# Mutations in an antibody Fv against glycine cleavage system H protein

The starting design is an antibody Fv that uses loops from both chains to sit against strands and adjoining loops of the glycine cleavage system H protein from Leptospira biflexa serovar Patoc. All structures and changes in binding described here come from a computational model that assesses predicted interfaces, and none is measured.

Target sequence: MADTQAKDGYYYTEKHEWVKVEGDVALIGITDFAQNALGDIVFIDLPKPGKQIKAKDSLGTIESVKAAEDLYSPISGEVVETNATLGSNPQAVNAEPFDTWMVKLKNIQTSELGGLLTAAQYKEYVSKLD

Starting design: VH: QVQLQESGPGLVKPSETLSLTCTVSGFSPSSYRVHWVRQAPGKGLEWLGVILKDGSTEYNTPFTSRLTISVDTSKNQFSLKLSSVTAADTAVYYCARDEGGSLDHWGQGTLVTVSS VL: EIVLTQSPDFQSVTPKEKVTITCRASQSISKVLHWYQQKPDQSPKLLIKHASTLASGIPSRFSGSGSGTDFTLTINSLEAEDAATYYCQQRKQLPFTFGQGTKLEIK

Co-folded model of the target and the binder:
């Protein structure tokens, strides 16, 4: 079991997305477990700024050398920005999954965080998947 | 200028090992994935496999027991070996560079005929 | 394994016509589909990436569309040099597969 499977202060889905709230915005990415399962990431398709997102909506697609998987939003909000560095360096997600955000949402509903896993709960969830 | 060039013997006897080299220039072999694709005469394209930046490989299912793809970064060369060949392995063999999930540069291809 | 079925297999076409080629996947592949052009006695050449993005240097008369299982390559105002065989490829999952090809010939 890897020691750093989750970051405290982040919230998680069972589909291995994380959300980090910074002030009035939320940053969204995927976990170390997810990037490891995907393998080398070659392309990431993300939504346009201004798109309205509901919790569990598709945010885009992450392509690896093995497969392409859909990315889903943990919470509702409006896309304010996507991480521009991922166009030229999608492998940053493999290298630093918890430091490499993909989508930034505004107008979030923080009450929706209550339906997500904490770091401790996510670590427990992942440990049972082995 | 990105270039890939396949080379090897044009004729291989049945049951022997087909061995090809893909020499590359204009990019570092350690920085890109390279795929091998073949095309039997008059037929369509068939994906054979890929070698990743870290040297690991993925092969198409029918070839998992016979195919080896490798790289020698010091020589700017990728290699393909296909063992136990039959006439069904007669084809033009291509190497191609993977950029962002698509094959953006291809070699000219080399015809390999399997015949006694 | 994901099967890609192209239609038609062969089409005889007149210059300046609009030409449409389809590629149908046996299961959803999102937009993870690429198109290649292969002229006689040449290597394949990348035309369209991710269903709809033109590759570098490709004329704007080429376009692609689709998502899920149904994809279309369109050539607006066909040129004589577009006589070729066109292949779709999926990269959604291993093993990666190509369609059987669509050959266009000029009348």
């Amino acid at each position: 079991m890897a020691d750093t499977q989750a970051k405290d202060g982040y919230y998680y889905t069972e589909k291995h997305e994380w959300v980090k709230v910074e002030g009035d915005v939320a940053l969204i990415g995927i976990t170390d477990f997810a990037q490891n399962a995907l393998g080398d990431i070659v392309f990431i398709d993300l939504p346009k700024p201004g798109k309205q997102i509901k919790a569990k909506d598709s945010l885009g697609t992450i392509e690896s050398v093995k497969a392409a998987e859909d990315l889903y939003s943990p919470i509702s909000g409006e896309v304010v920005e996507t991480n521009a560095t991922l166009g030229s360096n999608p492998q940053a997600v493999n290298a630093e999954p918890f430091d490499t955000w993909m989508v930034k949402l505004k107008n979030i509903q923080t009450s929706e965080l209550g339906g997500l896993l904490t770091a401790a709960q996510y670590k427990e969830y992942v440990s049972k998947l082995d | 200028q990105v270039q890939l060039q396949e080379s090897g013997p044009g004729l291989v006897k049945p049951s022997e090992t087909l061995s090809l080299t893909c020499t590359v220039s204009g990019f570092s072999p350690s920085s890109y994935r390279v795929h091998w694709v073949r095309q039997a005469p008059g037929k369509g394209l068939e994906w054979l496999g890929v070698i990743l930046k870290d040297g690991s490989t993925e092969y198409n299912t029918p070839f998992t027991s016979r195919l080896t793809i490798s790289v020698d970064t010091s020589k700017n060369q990728f290699s393909l070996k296909l063992s136990s060949v039959t006439a069904a392995d007669t084809a033009v063999y291509y190497c191609a560079r993977d950029e962002g999930g698509s094959l953006d540069h291809w070699g000219q291809g080399t015809l390999v005929t399997v015949s006694s | 394994e994901i099967v890609l079925t192209q239609s038609p297999d062969f089409q005889s076409v007149t210059p300046k016509e609009k030409v449409t080629i389809t590629c149908r996947a046996s299961q959803s592949i999102s937009k993870v589909l690429h198109w290649y052009q292969q002229k006689p006695d040449q290597s394949p050449k990348l035309l369209i990436k991710h269903a709809s993005t033109l590759a570098s240097g490709i004329p704007s008369r080429f376009s692609g569309s689709g998502s899920g299982t149904d994809f279309t390559l369109t050539i607006n105002s066909l040129e004589a040099e577009d006589a070729a065989t066109y292949y779709c490829q999926q990269r959604k999952q291993l093993p990666f597969t190509f369609g059987q090809g669509t050959k266009l010939e000029i009348k």

Numbering is sequential along each chain and follows no antibody scheme. Antibody residues are marked heavy or light, and all others belong to the target.

In the starting complex, heavy R33 in CDR-H1 lies against target V42 and V65, and heavy L52 in CDR-H2 also meets V65. Light V32 in CDR-L1 touches E63 and A68, while light H50 in CDR-L2 rests on F43 and hydrogen bonds to E63. In CDR-L3, light K92 and light L94 form backbone hydrogen bonds with A68 and K66, respectively.

## Round 1: heavy K53N, light T53E and light Q93E

Heavy K53 in CDR-H2 grazes target D40 and Q91, light T53 in CDR-L2 has no lasting contact, and light Q93 in CDR-L3 brushes K66 and A67. Together the mutations are predicted to be harmless but no help, and they are not kept.

Heavy N53 still grazes D40, light E53 stays clear, and light E93 brushes the same residues, while heavy E58 gains contact with K66. These sites are probably too peripheral for their charges to matter much.

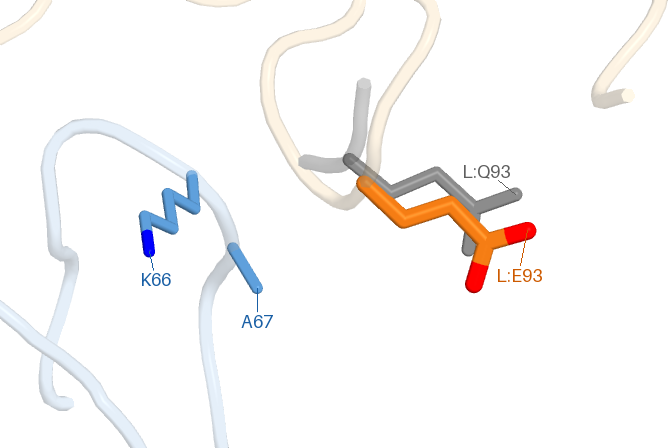
Light Q93E is shown near target K66 and A67, with the old side chain gray, the new one orange and target residues blue. Dashes in these pictures mark polar contacts in a single prediction; a bond that most other predictions lack is treated as absent in the text.

## Round 2: heavy G100S and light L94A

Heavy G100 in CDR-H3 only skims target V42 and F43, whereas light L94 lies against K66 and bonds to its backbone. Predicted binding is far weaker, and the pair is dropped.

The model finds no reliable placement for this variant. Shortening the leucine may remove support that CDR-L3 needs in this setting, but the serine could also contribute.

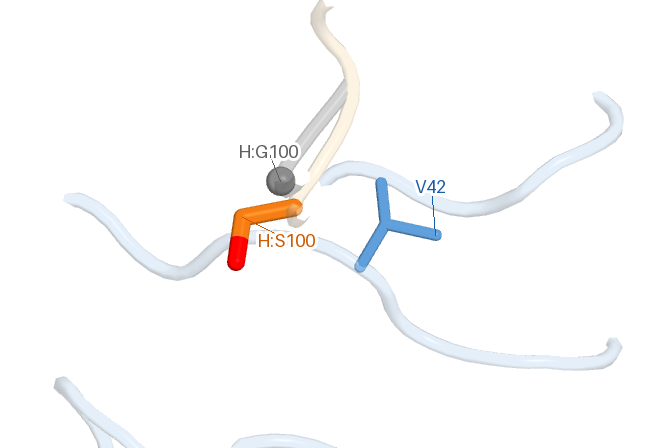
Heavy G100S is shown with target V42.

## Round 3: light V32F

Light V32 touches target E63 and A68. With phenylalanine there, the Fv is predicted to bind about as well as before, so the starting design stays.

The ring spreads across T61, E63, A68, E69 and D70, while light R91 reaches E63 and heavy E58 reaches V65. However, heavy R33 loses its packing with V65, light H50 with F43, and light K92 with A68. Heavy D54 also approaches the like-charged D40. The gains and costs plausibly cancel.

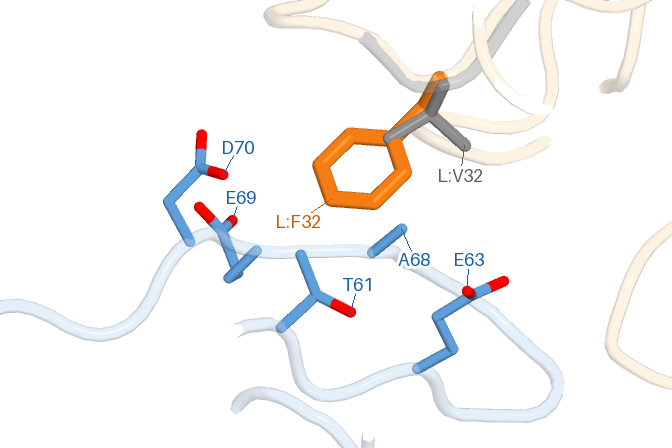
Light V32F is shown with target T61, E63, A68, E69 and D70, with the old binder overlaid on the new pose.

## Round 4: heavy G100S and light V32F

Heavy G100 lies at the fringe of target V42 and F43, and light V32 meets E63 and A68. Predicted binding is essentially unchanged, and neither mutation is carried forward.

The Fv shifts, placing heavy S100 against F43 and light F32 over T61, A68, E69 and D70. Light R91 forms a salt bridge with E63 and a hydrogen bond to the S64 backbone. The packing lost in round 3 is lost again, which may offset these additions.

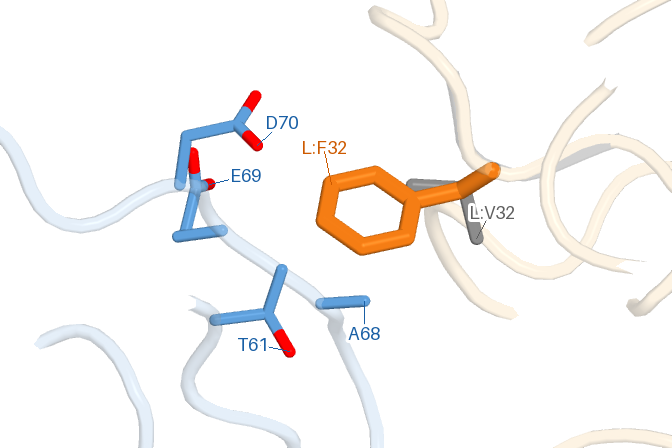
Light V32F appears beside target T61, A68, E69 and D70, with the old binder superimposed on the new pose.

## Round 5: heavy D54S and light L94A

Heavy D54 in CDR-H2 makes no consistent target contact, while light L94 holds K66 through packing and a backbone bond. This variant is predicted to bind far worse and is discarded.

No dependable complex emerges. Light L94A is shared with round 2, which casts suspicion on it in the starting background, although both rounds include another change.

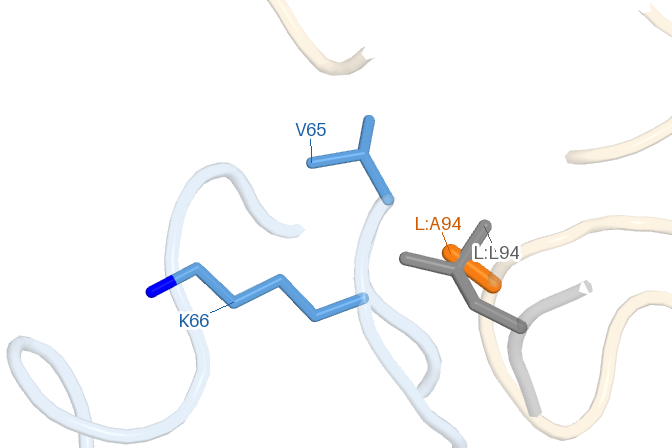
Light L94A is shown with target V65 and K66.

## Round 6: heavy R33L, light H50Y and light L94A

Heavy R33 contacts target V42 and V65, light H50 engages F43 and E63, and light L94 sits against K66. The combination is predicted to impair binding severely and is not kept.

The model cannot settle on a pose. Altering contacts in several loops at once may leave too little to orient the Fv, and the recurring light L94A obscures the effects of the other mutations.

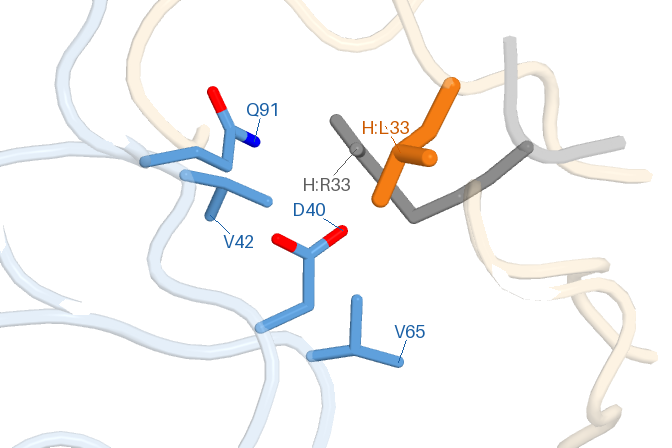
Heavy R33L is shown among target D40, V42, V65 and Q91.

## Round 7: heavy D54S

Heavy D54, which has no stable partner on the target, now changes alone. The mutation is predicted to be harmless, with no gain, and the starting design remains the best design so far.

The serine makes no lasting contact either, which probably explains the indifference. This points to light L94A as the main source of the loss in round 5.

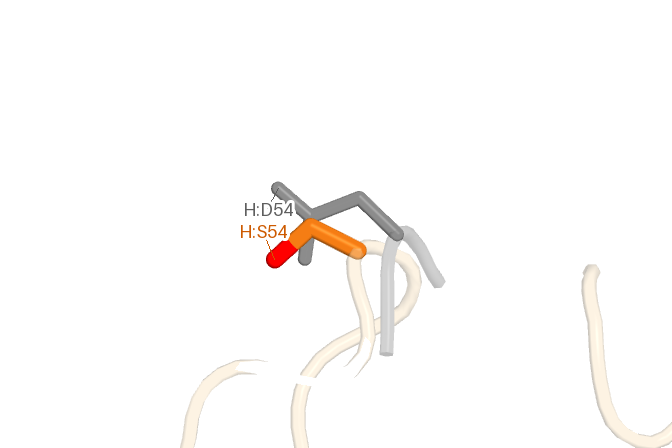
Heavy D54S is shown with no target residue near enough to draw.

## Round 8: heavy K53T, light T53E and light L94I

Heavy K53 lightly contacts target D40 and Q91, light T53 has no regular partner, and light L94 engages K66. Predicted binding is weaker, so the set is rejected.

Heavy T53 grazes D40 and light E53 remains unengaged. Light I94 only brushes V65 and K66 and lacks the backbone bond. Since similar peripheral changes are tolerated in round 1, the likeliest cause is isoleucine, whose branch next to the backbone may disturb the pairing with K66.

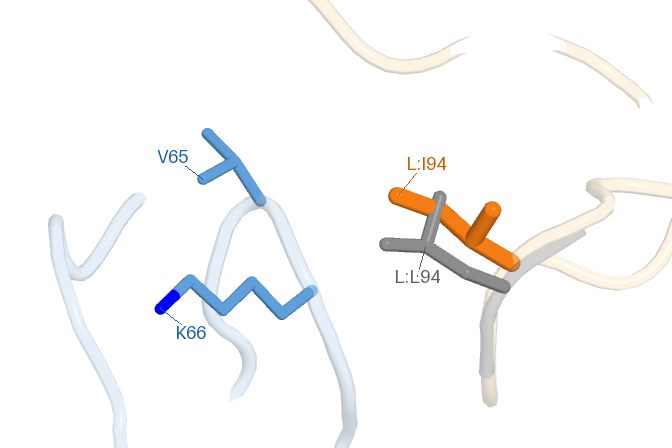
Light L94I is shown beside target V65 and K66.

## Round 9: heavy G100A, light H50Y and light L94W

Heavy G100 skims target V42 and F43, light H50 touches F43 and bonds to E63, and light L94 lies along K66. These mutations are predicted to be very harmful together, and none is retained.

There is no trustworthy pose from which to read contacts. Every replacement is larger than the original, so crowding is possible, but it cannot be assigned to one site.

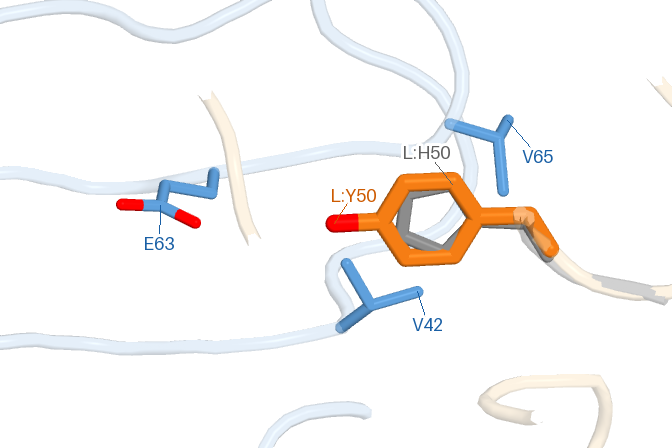
Light H50Y is shown with target V42, E63 and V65, with the old binder overlaid on the new pose.

## Round 10: heavy R33W, heavy L52Y and light K92P

Heavy R33 and heavy L52 both meet target V65, the arginine also reaches V42, and light K92 bonds to the A68 backbone. The Fv is predicted to bind much worse, and the starting design stands.

Its placement is again uncertain. Proline lacks an amide hydrogen and restricts the backbone, so it could disrupt pairing with A68. The new aromatic rings might also overfill the space around V65.

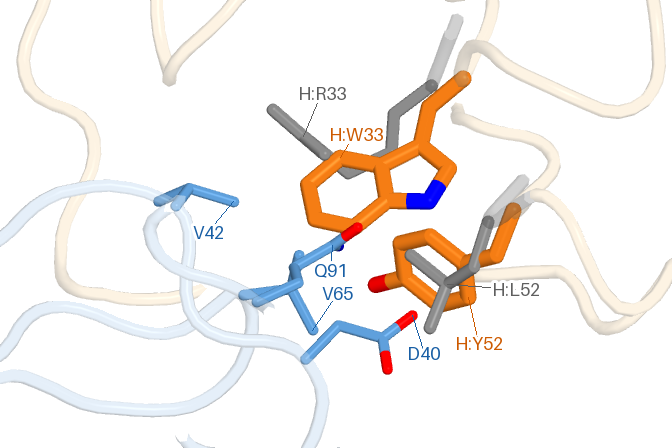
Heavy R33W and heavy L52Y are shown with target D40, V42, V65 and Q91.

## Round 11: heavy R33I and heavy G100S

Heavy R33 lies across target V42 and V65, and heavy G100 makes glancing contact with V42 and F43. Predicted binding is stronger, and this variant becomes the best design so far.

Heavy I33 keeps the contact with V65, while heavy S100 brushes V42, F43 and E63. The contacts alone do not explain the gain. A compact hydrocarbon may suit the valine patch better than a long, charged arginine, though this round does not separate the mutations.

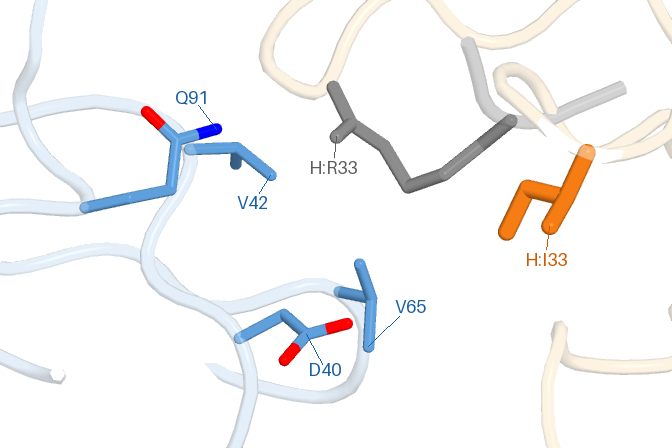
Heavy R33I is shown among target D40, V42, V65 and Q91.

## Round 12: heavy D54S and light V32F

In the updated design, heavy D54 still lacks a steady partner and light V32 touches target A68. The pair is predicted to impair binding and is set aside.

Heavy S54 grazes D40, and light F32 covers T61, E63, A68 and E69. Heavy V50, heavy L52 and heavy S100 gain packing with V65, D40 and F43, respectively, while light K92 loses its packing with A68. These contacts offer no clear explanation. Each mutation is neutral alone in the starting design, so their effects seem to depend on context.

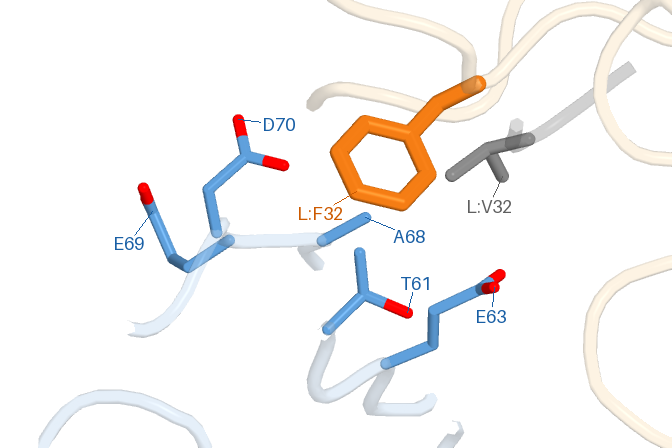
Light V32F is shown against target T61, E63, A68, E69 and D70.

## Round 13: heavy I33V

Heavy I33 rests against target V65, and valine shortens it by one carbon. The change is predicted to be helpful, and heavy V33 is carried forward with heavy S100.

The valine still meets V65, and light R91 gains a hydrogen bond to that residue's backbone. The smaller side chain may preserve hydrophobic contact while letting the target loop settle closer to CDR-L3.

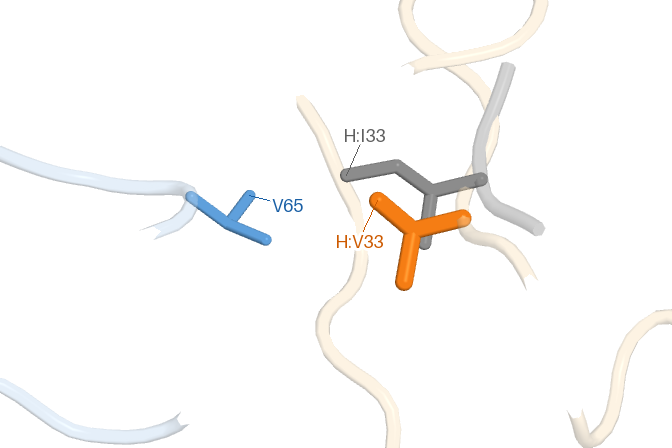
Heavy I33V is shown beside target V65.

## Round 14: heavy L52I, light V32F and light L94A

Heavy L52 contacts target V65, and light V32 meets E63 and A68. Light L94 touches K66 but has no backbone bond to it in this design. The variant is predicted to bind better, and all three mutations join the best design so far.

The pose shifts. Heavy I52 meets D40 and V65, light F32 spans T61, E63, A68, E69 and D70, and light A94 lies against K66 with the backbone bond restored. Heavy V33 moves from V65 to V42 as heavy V50 takes up V65. In exchange, light H50 leaves F43, light R91 loses its bond to V65, and heavy D54 nears the negative D40.

Light L94A accompanies large predicted losses in the starting background, and light V32F brings no earlier gain. Here they may work because the remodelled heavy chain allows a pose that accommodates both, but no single mutation can take the credit.

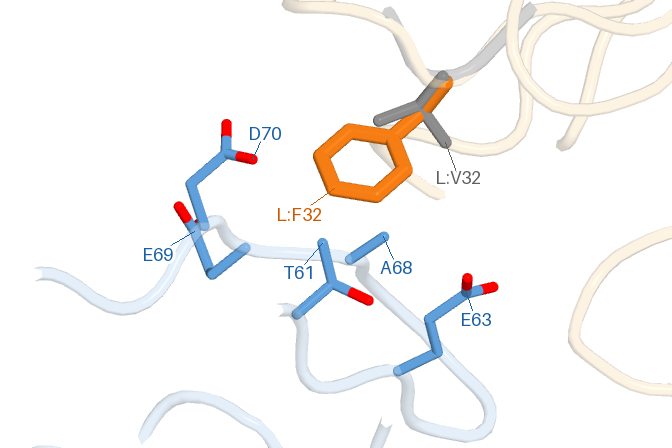
Light V32F is shown with target T61, E63, A68, E69 and D70, with the old binder superimposed on the new pose.

## Round 15: heavy V50L, light F32N and light H50Y

Heavy V50 in CDR-H2 touches target V65, light F32 covers T61, E63 and A68 through D70, and light H50 bonds to E63. Predicted binding is much weaker, and the mutations are dropped.

Heavy L50 retains V65 and light Y50 both touches and bonds to E63, but light N32 only grazes A68. The light R91 salt bridge to E63 disappears, as do the light S30 bond to D70 and the heavy E58 contact with K66. Heavy K53 gains a bond to the S88 backbone. Losing the broad ring plausibly loosens the surrounding network, though the other changes may contribute.

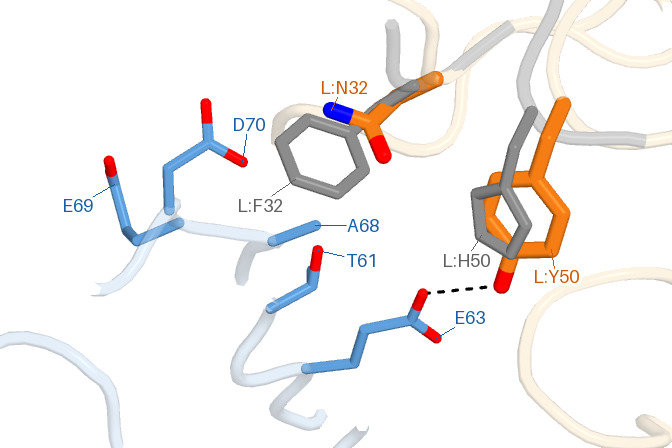
Light F32N and light H50Y are shown with target T61, E63, A68, E69 and D70.

## Round 16: heavy S100G, light F32I and light R91Q

Heavy S100 rests on target F43, and light F32 lies across the strands around E63 and A68. Light R91 in CDR-L3 pairs with the charge of E63 and bonds to the S64 backbone. The set is predicted to be highly harmful and is rejected.

The model gives no convincing arrangement. Glutamine cannot form the salt bridge and isoleucine offers less surface than phenylalanine, so either could underlie the loss.

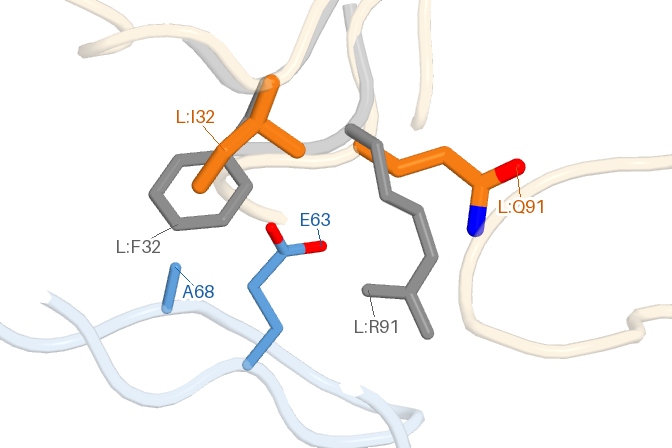
Light F32I and light R91Q are shown with target E63 and A68, with the old binder overlaid on the new pose.

## Round 17: heavy S100G

Heavy S100, which contacts target F43, reverts to glycine on its own. Predicted binding is about the same, so the serine stays.

Heavy G100 only skims F43 and E63. Light R91 gains packing with E63, while heavy D54 loses a hydrogen bond to Q91. The serine's contact appears dispensable, which suggests that the light chain mutations drive the loss in round 16.

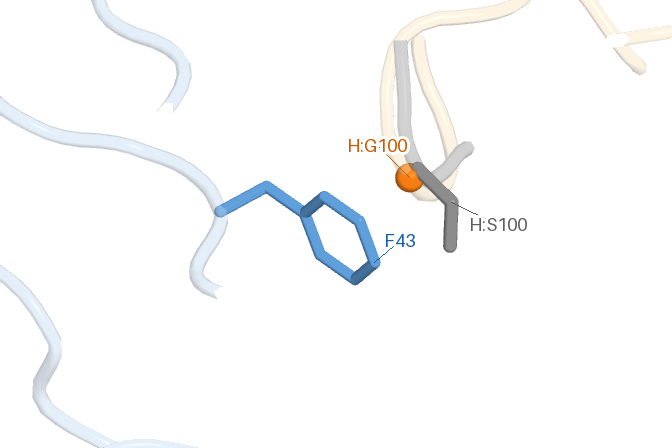
Heavy S100G is shown beside target F43.

## Round 18: heavy S100G and light F32I

Heavy S100 meets target F43, and light F32 spreads over T61, E63, A68, E69 and D70. The Fv is predicted to bind far worse, and the pair is not adopted.

Light I32 retains only E63, heavy G100 brushes V42 and F43, and the pose shifts. Heavy V33 returns from V42 to V65, heavy V50 loses V65, and heavy I52 trades D40 for K66 as heavy K53 meets D40. Because the glycine alone is neutral, light F32I is the likely cause, and the ring appears to hold this pose in place.

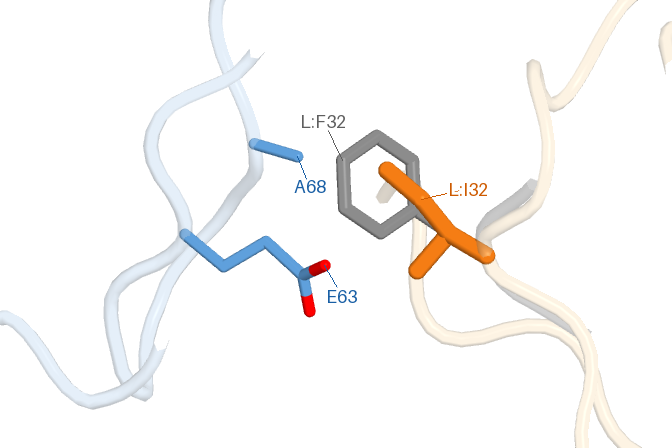
Light F32I is shown with target E63 and A68, with the old binder superimposed on the new pose.

## The final design: heavy R33V, L52I and G100S with light V32F and L94A

The best design overall comes from round 14. Its modelled interface is confident, and its predicted binding is far stronger than that of the starting design.

Final sequence: VH: QVQLQESGPGLVKPSETLSLTCTVSGFSPSSYVVHWVRQAPGKGLEWLGVIIKDGSTEYNTPFTSRLTISVDTSKNQFSLKLSSVTAADTAVYYCARDESGSLDHWGQGTLVTVSS VL: EIVLTQSPDFQSVTPKEKVTITCRASQSISKFLHWYQQKPDQSPKLLIKHASTLASGIPSRFSGSGSGTDFTLTINSLEAEDAATYYCQQRKQAPFTFGQGTKLEIK

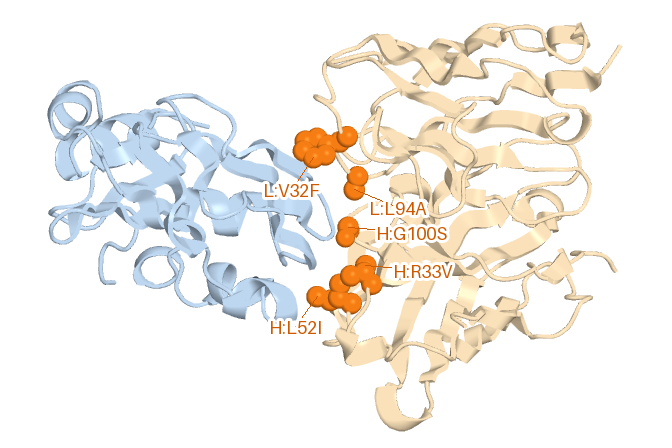
The whole final complex is shown with the target pale blue, the binder pale orange and side chains that differ from the start as orange spheres.

## What the predictions favor against this target

Around target V42 and V65, the predictions favor compact hydrophobic side chains: heavy V33, heavy V50 and heavy I52, joined by the ring of light F96 over V65 and K66. At heavy position 33, valine is preferred even to isoleucine. The strand surface formed by T61, E63 and A68 through D70 suits the broad ring of light F32, although its benefit appears only in combination with other changes.

Polar partners surround these contacts. Light R91 and light H50 engage E63, light K92 forms a salt bridge with E69, and light S30 bonds to D70, while heavy S56 and heavy D54 bond to D40 and Q91. The favored CDR-L3 pairs its backbone with A68 and K66 through light K92 and light A94. Heavy position 100 accepts either glycine or serine.

The predictions argue against shrinking light F32 in this pose. They also disfavor combinations that remove the charge of light R91, put proline at light position 92 or tyrosine at light position 50, or add large aromatics around V65 and K66. At light position 94, alanine is disfavored in the starting design yet belongs to the best one, so that side chain is best chosen together with the residues that set the pose.